# Reading the interface of a minibinder for ATP synthase subunit delta

The target is the delta subunit of ATP synthase F1 from *Saccharicrinis aurantiacus*, or possibly one domain of it. The site is mostly helical, with some loops, and mixes hydrophobic and charged side chains. A 71-residue minibinder faces it with three strands.

Target sequence: MDYSLISVRYAKALYSLSIDKNISEKVNEDMQLIKEQYGNSNKLSEFLNSAVIPKNKKKKLFQDVFGEHVNEVTMKFLTMLVDNNREGMLQYITLDFIAMYKKEQQIKTVTLYTAILLDKEYIANIQSFLAKELKSIVELEVVVREHLIGGFMLMLDGKLIDTTISSKLKQIKKQLLS

Starting binder: MNIIEKRQKEFEEVMKEFNLKPLKFSVFEIKGSYLFVLKYKDKNGKIKLQWIEEPLDEISDNFAEKLIKLL

The predicted pose of the binder on its target:
Amino acid sequence: MDYSLISVRYAKALYSLSIDKNISEKVNEDMQLIKEQYGNSNKLSEFLNSAVIPKNKKKKLFQDVFGEHVNEVTMKFLTMLVDNNREGMLQYITLDFIAMYKKEQQIKTVTLYTAILLDKEYIANIQSFLAKELKSIVELEVVVREHLIGGFMLMLDGKLIDTTISSKLKQIKKQLLS
Amino acid sequence: MNIIEKRQKEFEEVMKEFNLKPLKFSVFEIKGSYLFVLKYKDKNGKIKLQWIEEPLDEISDNFAEKLIKLL
């Protein structure tokens, strides 16, 4: 069953509430924790999607797994999903929330393609440079492509970054490698 | 000692052996199985969860080995 529109509604409701209470950063951390559990095992999905597991057991799972680590608003939201028979949508709601949070925080995703493996300190310096140049929070993803012509390539949301920024980064790269 | 108590002790022993902090031992009976949900802090202080399903009709001797492999 395609839950995409319903999932967006629940995610938007939680996001709006988190903004109203000034807890959007904490609730986003909670959504990241939930996302991690889906990535680590299929057992959470199997448990929540079971028609024979009673609601009180699904609520107990949420309390046991998340109860001491997530905001009380997050816990109330999880409980409400069970009460509304929407707990099976939690994976999609979580992803929708994270996407909304990134958009509203103007987080820019930059992919750096490079021919060589870069050390951690060099990656951090690139991230700081990009954050200053783009005047935003930058999520830097590094992809190694051994035969990359030109040695590196920067992409912002699937587009090649302005040549001025690339030139400045090449200058910083030379300084750091010395 | 029943199987649930045995699994809880095995969880605590593995955590002690690997110098990890156990936080919560949970068990859920699902159709034909126990689902063990094991919460602990890793060496970096991050919350970790391990999910182990075990059939009700077969008590295994390998629970601790399964947990160690997941660490």
């Amino acid at each position: 069953m395609d839950y995409s529109l319903i999932s967006v509604r629940y995610a938007k409701a939680l996001y709006s509430l988190s903004i109203d209470k000034n807890i959007s950063e904490k609730v986003n951390e909670d959504m990241q924790l939930i996302k991690e559990q889906y990535g680590n095992s299929n057992k959470l999905s199997e448990f929540l999607n079971s028609a024979v597991i009673p609601k009180n057991k699904k609520k107990k799972l949420f309390q046991d797994v998340f109860g001491e680590h997530v905001n009380e608003v997050t816990m109330k939201f999880l409980t409400m999903l069970v009460d509304n028979n929407r707990e099976g949508m939690l994976q999609y709601i979580t992803l929708d929330f994270i996407a909304m949070y990134k958009k509203e925080q103007q987080i820019k995703t930059v992919t750096l393609y490079t021919a060589i493996l870069l050390d951690k300190e060099y990656i951090a310096n690139i991230q700081s440079f990009l954050a200053k140049e783009l005047k935003s929070i930058v999520e830097l993803e590094v992809v190694v492509r051994e035969h990359l012509i030109g040695g590196f390539m920067l992409m912002l949301d699937g587009k090649l970054i302005d040549t001025t920024i690339s030139s400045k980064l090449k200058q910083i790269k030379k300084q750091l490698l010395s | 000692m029943n199987i649930i108590e045995k699994r809880q002790k095995e969880f605590e022993e593995v955590m002690k052996e690997f110098n990890l902090k156990p936080l919560k031992f949970s068990v859920f009976e699902i159709k034909g199985s126990y689902l063990f949900v094991l919460k602990y802090k890793d060496k970096n202080g991050k919350i970790k969860l391990q999910w182990i399903e075990e059939p009700l009709d077969e008590i295994s001797d390998n629970f601790a080995e399964k947990l160690i492999k997941l660490l």

All structures here are computed, so every effect on binding is a prediction and not a measurement. Each round makes replacements in the parent sequence, the best design so far, and is judged against it.

## 1. Glu29→Asp

Binder Glu29, on the first strand, only grazes target Lys57. How should we rate Glu29→Asp?

Beneficial for binding, the prediction says, and it is carried forward. Asp29 hydrogen-bonds to Lys57 through its backbone, while binder Phe28 gains contact with Lys57 and binder Val37 with target Leu61. Although binder Glu53 loses its salt bridge to target Lys43, the shorter side chain may let the strand settle more snugly.

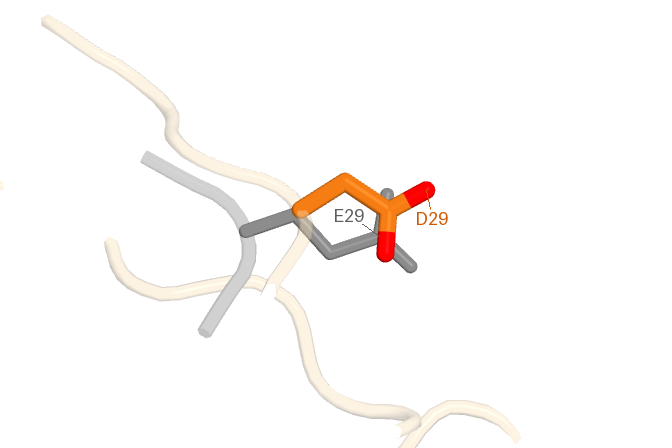
Glu29→Asp, with the old side chain gray and the new one orange; target residues, blue in these close-ups, are too distant to appear here. Only one of the repeated predictions is pictured each time, with dashes for its possible hydrogen bonds; the text goes by what most predictions agree on, which may be fewer bonds.

## 2. Phe28→Tyr/Ile47→Leu

Binder Phe28 lies against target Phe47, Lys57, Lys60 and Leu61. Binder Ile47, on the third strand, touches target Leu33 and His69 and makes a backbone hydrogen bond to Gln37. Does Phe28→Tyr/Ile47→Leu compromise binding?

It doesn't; predicted binding strengthens, and both replacements are kept. Tyr28 gives up Lys57 but hydrogen-bonds to target Asp64, while Leu47 retains isoleucine's partners. Either the new hydroxyl or leucine's different branching could be responsible.

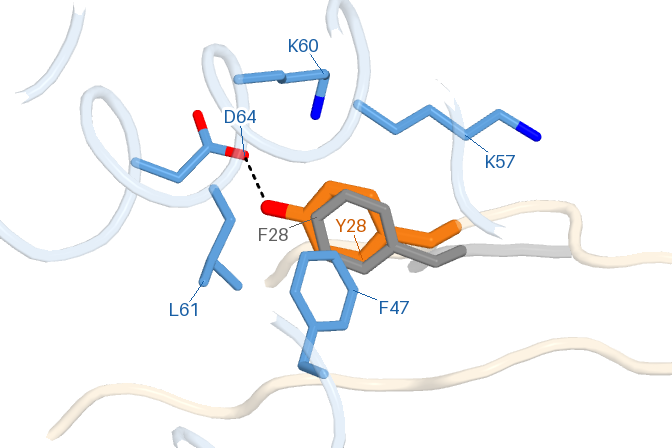
Phe28→Tyr beside target Phe47, Lys57, Lys60, Leu61 and Asp64.

## 3. Leu35→Tyr/Leu47→Ile

Binder Leu35, on the second strand, rests on target Phe47, while Leu47 meets Leu33, Gln37 and His69. Is Leu35→Tyr/Leu47→Ile an upgrade over the parent sequence?

No, it is a predicted downgrade. Tyr35 finds no steady partner, whereas Ile47 preserves leucine's contacts. Losing hydrophobic packing against Phe47 is a plausible cost, though the return to isoleucine may also matter.

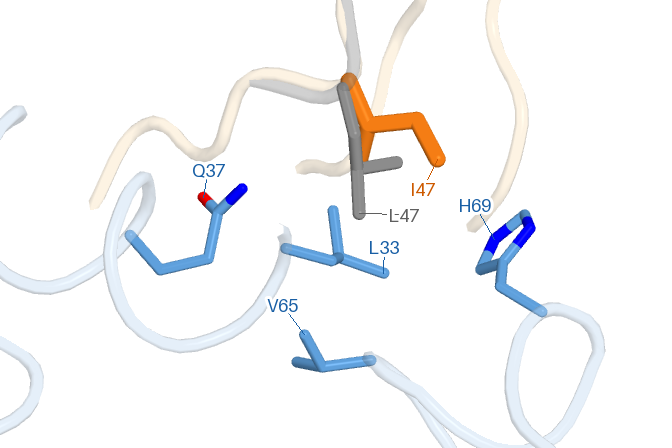
Leu47→Ile beside target Leu33, Gln37, Val65 and His69.

## 4. Leu47→Phe

Binder Leu47 still touches target Leu33 and His69, with its backbone bonded to Gln37. What should we make of Leu47→Phe?

Harmful to binding, according to the model, so leucine stays. The ring reaches target Leu33, Gln37, Val65, Phe66 and His69, but the backbone hydrogen bond disappears. Its bulk may nudge the strand out of position: touching more of the target need not mean fitting it better.

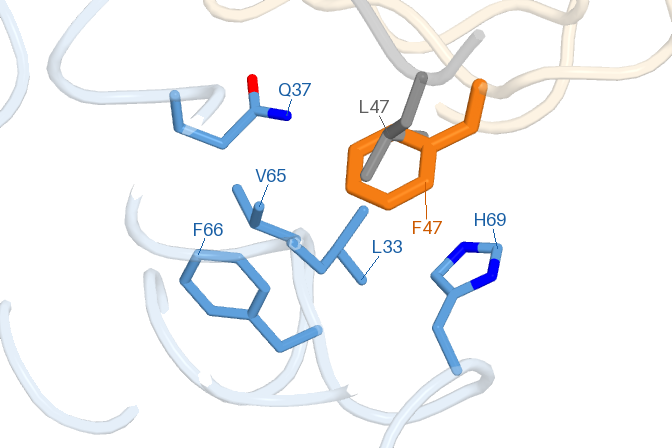
Leu47→Phe among target Leu33, Gln37, Val65, Phe66 and His69.

## 5. Tyr28→Glu/Leu49→Glu

Binder Tyr28 contacts target Phe47, Lys60, Leu61 and Asp64, and Leu49, on the third strand, sits against target Val65. Does binding suffer with Tyr28→Glu/Leu49→Glu?

Yes, severely in the prediction, and the pair is dropped. The binder can no longer be placed with confidence. Both replacements bring negative charge to hydrophobic surface, where shedding water is probably costly, but their effects cannot be separated.

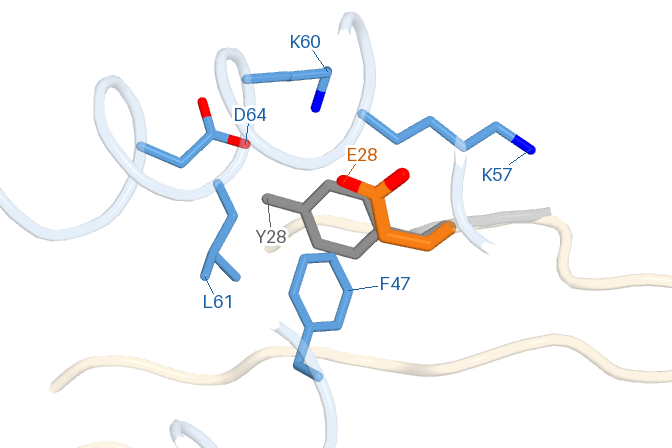
Tyr28→Glu, overlaid on the parent's pose, with target Phe47, Lys57, Lys60, Leu61 and Asp64.

## 6. Val37→Ile/Lys46→Gln

Binder Val37, on the second strand, touches target Leu61, and Lys46, on the third, forms a salt bridge with target Glu36. Does Val37→Ile/Lys46→Gln improve on the parent sequence?

No, predicted binding falls a long way. Ile37 adds contact with Val65, but neutral Gln46 has no lasting partner. The hydrogen bonds from binder Ser26 to Asp64 and from Leu47 to Gln37 also vanish. The missing charge, crowding by isoleucine, or both could explain the decline.

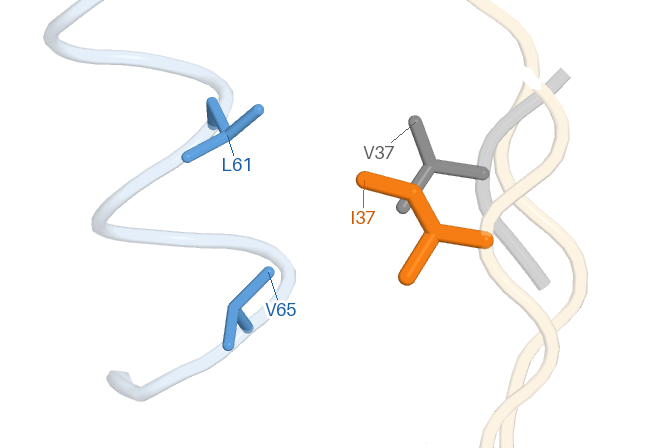
Val37→Ile beside target Leu61 and Val65.

## 7. Ser26→Ile/Tyr28→Ser

On the first strand, binder Ser26 and Tyr28 both hydrogen-bond to target Asp64, and the tyrosine ring covers Phe47, Lys60 and Leu61. How would you rate Ser26→Ile/Tyr28→Ser?

Unfavorable for predicted binding, so neither is kept. Ile26 leans on Asp64 and Val65, while Ser28 merely brushes Phe47 and Lys57. The new packing apparently cannot repay the loss of the ring and the hydrogen bonds.

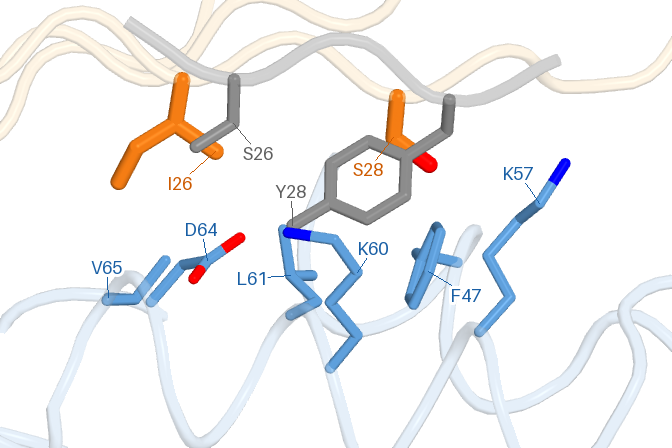
Ser26→Ile/Tyr28→Ser with target Phe47, Lys57, Lys60, Leu61, Asp64 and Val65.

## 8. Lys39→Val/Leu49→Asn

Binder Lys39, on the second strand, hydrogen-bonds to target His69 and to the backbone of Asp64 and Val65. Like Leu49, it also lies against Val65. Does Lys39→Val/Leu49→Asn weaken binding?

Yes, the model predicts a large loss and offers no reliable pose, so the parent sequence stands. Valine lacks lysine's long reach and hydrogen-bonding amine, and asparagine is a polar partner for Val65. Either mismatch might be enough.

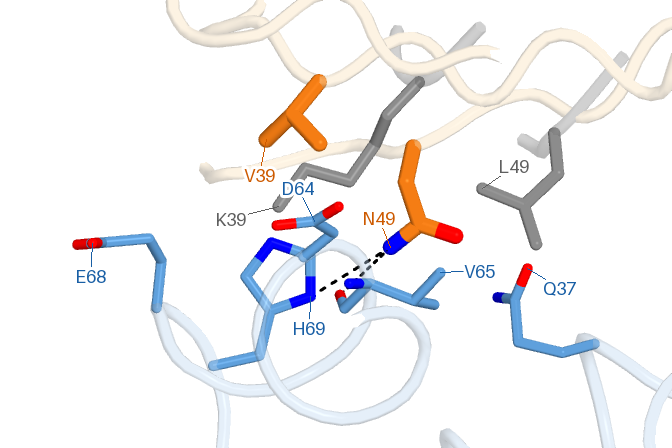
Lys39→Val/Leu49→Asn with target Gln37, Asp64, Val65, Glu68 and His69.

## 9. Val37→Ile/Leu49→Ala

Binder Val37 and Leu49 sit on neighboring strands, touching target Leu61 and Val65 respectively. Is Val37→Ile/Leu49→Ala a step up?

No, it is a steep predicted step down, with the binder's placement again uncertain. Alanine may leave a gap over Val65 that the larger isoleucine cannot fill, or isoleucine may be a problem in itself.

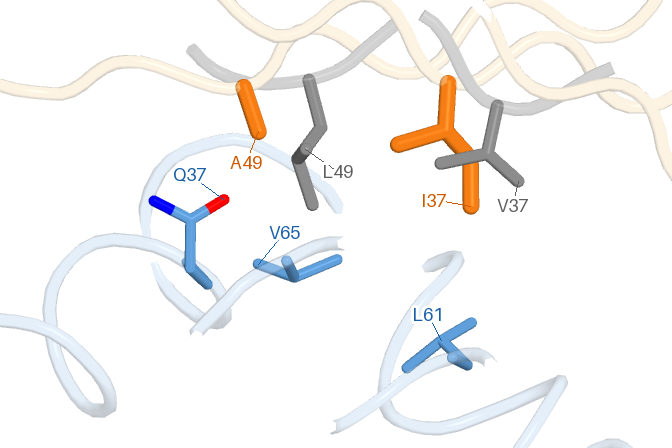
Val37→Ile/Leu49→Ala with target Gln37, Leu61 and Val65.

## 10. Tyr28→Phe/Gln50→Ala

Binder Tyr28 combines ring packing with its hydrogen bond to target Asp64. Gln50, on the third strand, has no consistent target contact. Where would you place Tyr28→Phe/Gln50→Ala?

Among the beneficial changes, by prediction, and it becomes the parent sequence. Phe28 loses the hydrogen bond but regains Lys57 alongside Phe47, Lys60 and Leu61. Ala50 also stays clear of the target, so contacts cannot explain any contribution from it. Both rings have now appeared in improved designs, suggesting that the ring matters more than the hydroxyl.

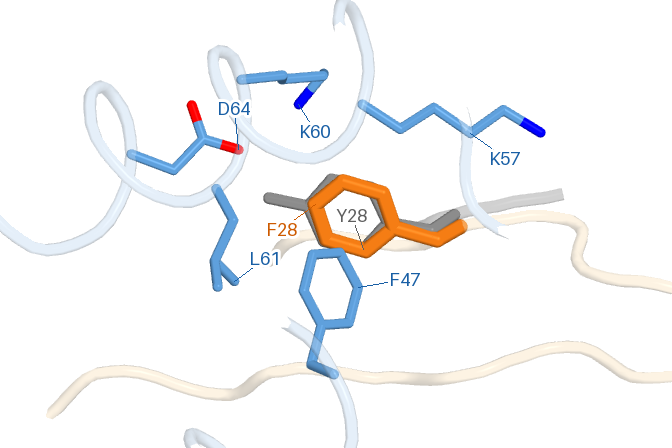
Tyr28→Phe beside target Phe47, Lys57, Lys60, Leu61 and Asp64.

## 11. Trp51→Phe

Binder Trp51, on the third strand, spans target Lys43, Leu44, Phe47 and Leu61. Does Trp51→Phe cost any binding?

Yes, a great deal in the model, and tryptophan stays. Phe51 holds Lys43 and Leu44 but misses Phe47 and Leu61, and binder Lys46 loses its salt bridge to Glu36. This lone replacement suggests that being aromatic is not sufficient here: the patch seems to need the breadth of tryptophan's fused rings.

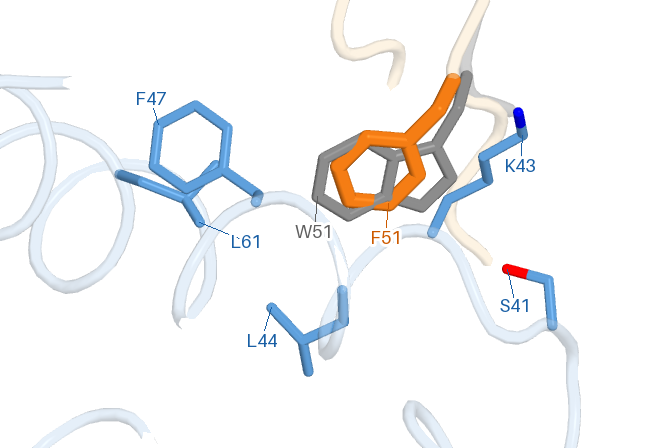
Trp51→Phe with target Ser41, Lys43, Leu44, Phe47 and Leu61.

## 12. Val37→Ile/Leu47→Ile

Binder Val37 meets target Leu61, while Leu47 meets Leu33 and His69 and bonds to Gln37. Is Val37→Ile/Leu47→Ile an upgrade?

No, it is a large predicted downgrade. Ile37 adds Val65, but Ile47 keeps only His69, and binder Trp51 loses target Phe47. Since Ile47 held its contacts in round 3, the extra bulk at 37 may be shifting the strands. Every variant with Ile37 has fared much worse, though always with a second replacement.

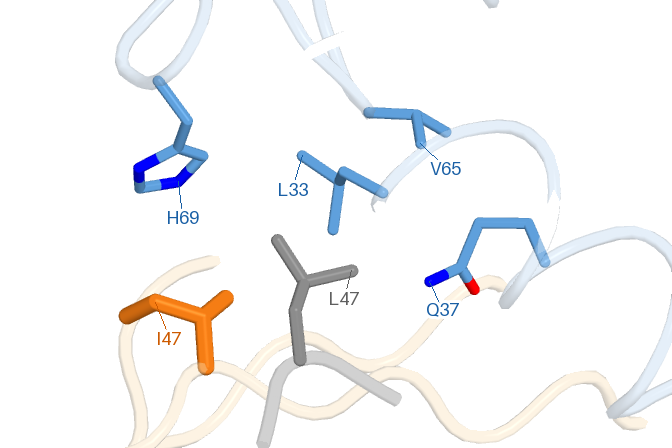
Leu47→Ile with target Leu33, Gln37, Val65 and His69.

## 13. Lys39→Tyr/Trp51→Phe

Binder Lys39 hydrogen-bonds to target Asp64, Val65 and His69, and Trp51 covers Lys43, Leu44, Phe47 and Leu61. How does Lys39→Tyr/Trp51→Phe rate?

Very harmful, the prediction says, and it is discarded. No dependable pose emerges. Phe51 was already costly alone, yet the binder could still be placed, so exchanging lysine's flexible amine for a rigid ring probably adds to the damage.

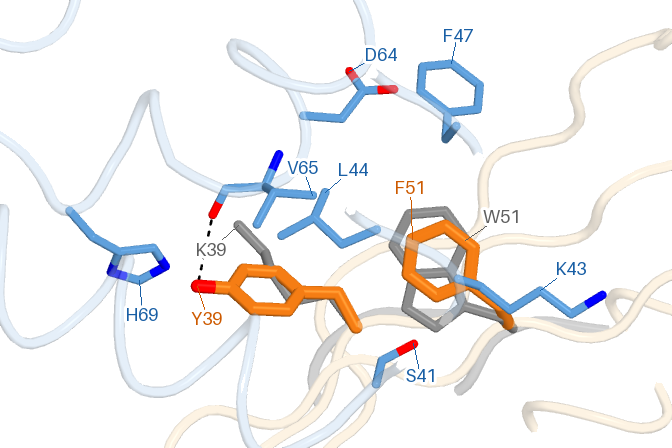
Lys39→Tyr/Trp51→Phe with target Ser41, Lys43, Leu44, Phe47, Asp64, Val65 and His69.

## 14. Phe28→Asp

Binder Phe28 nestles among target Phe47, Lys57, Lys60 and Leu61. Does Phe28→Asp compromise binding?

Yes, predicted binding drops sharply, leaving no trustworthy pose, and phenylalanine is retained. The nearby lysines might seem to invite an acid, but the ring probably uses their hydrocarbon stems, together with Phe47 and Leu61, as a nonpolar surface. That reading also fits the setbacks with glutamate and serine here.

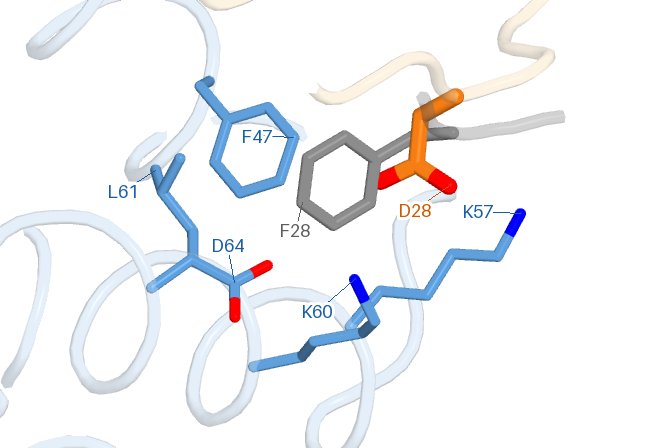
Phe28→Asp with target Phe47, Lys57, Lys60, Leu61 and Asp64.

## 15. Lys31→Ile

Binder Lys31 sits in a loop and makes no steady contact with the target. Does Lys31→Ile beat the parent sequence?

No, it is predicted to bind less well. Ile31 gains contact with target Val52, so the contacts do not explain the decline. Perhaps this loop prefers a flexible, polar side chain.

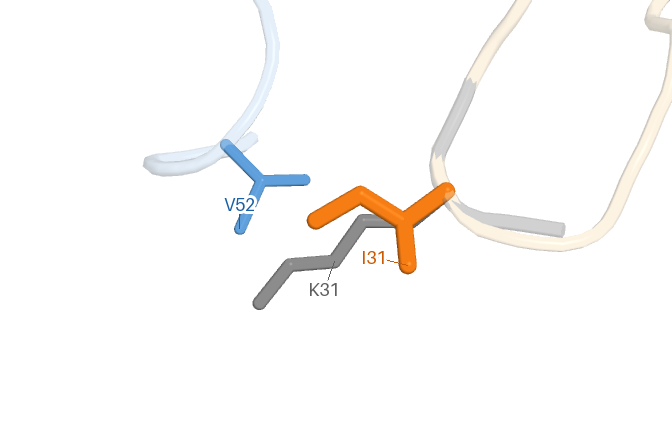
Lys31→Ile beside target Val52.

## What this target wants from a binder

The best design comes from round 10 and carries Glu29→Asp/Ile47→Leu/Gln50→Ala. It is predicted to bind far better than the start, with a confidently modeled interface.

Final binder: MNIIEKRQKEFEEVMKEFNLKPLKFSVFDIKGSYLFVLKYKDKNGKLKLAWIEEPLDEISDNFAEKLIKLL

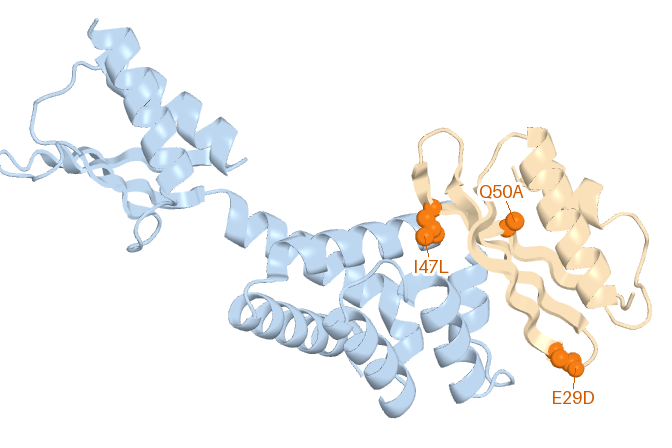
The final complex, with the target pale blue, the binder pale orange and side chains that differ from the start as orange spheres.

The predictions favor a hydrophobic center over target Phe47 and Leu61, with an aromatic ring at binder position 28 and tryptophan at 51. Around these, binder Ile30, Leu35, Val37, Leu47 and Leu49 supply aliphatic packing, with Leu49 covering target Val65.

At the edges, they favor aspartate over glutamate at 29. The best design also keeps Ser26 bonded to target Asp64, Lys39 bonded to Asp64, Val65 and His69, and Lys46 paired with Glu36, although these residues were only ever replaced alongside others.

The predictions argue against acid at 28, a smaller ring at 51, phenylalanine at 47 and isoleucine at 31. Less directly, they discourage isoleucine at 37 and small or polar residues at 49. Above all, they favor a close fit that preserves existing packing and hydrogen bonds over simply adding contacts.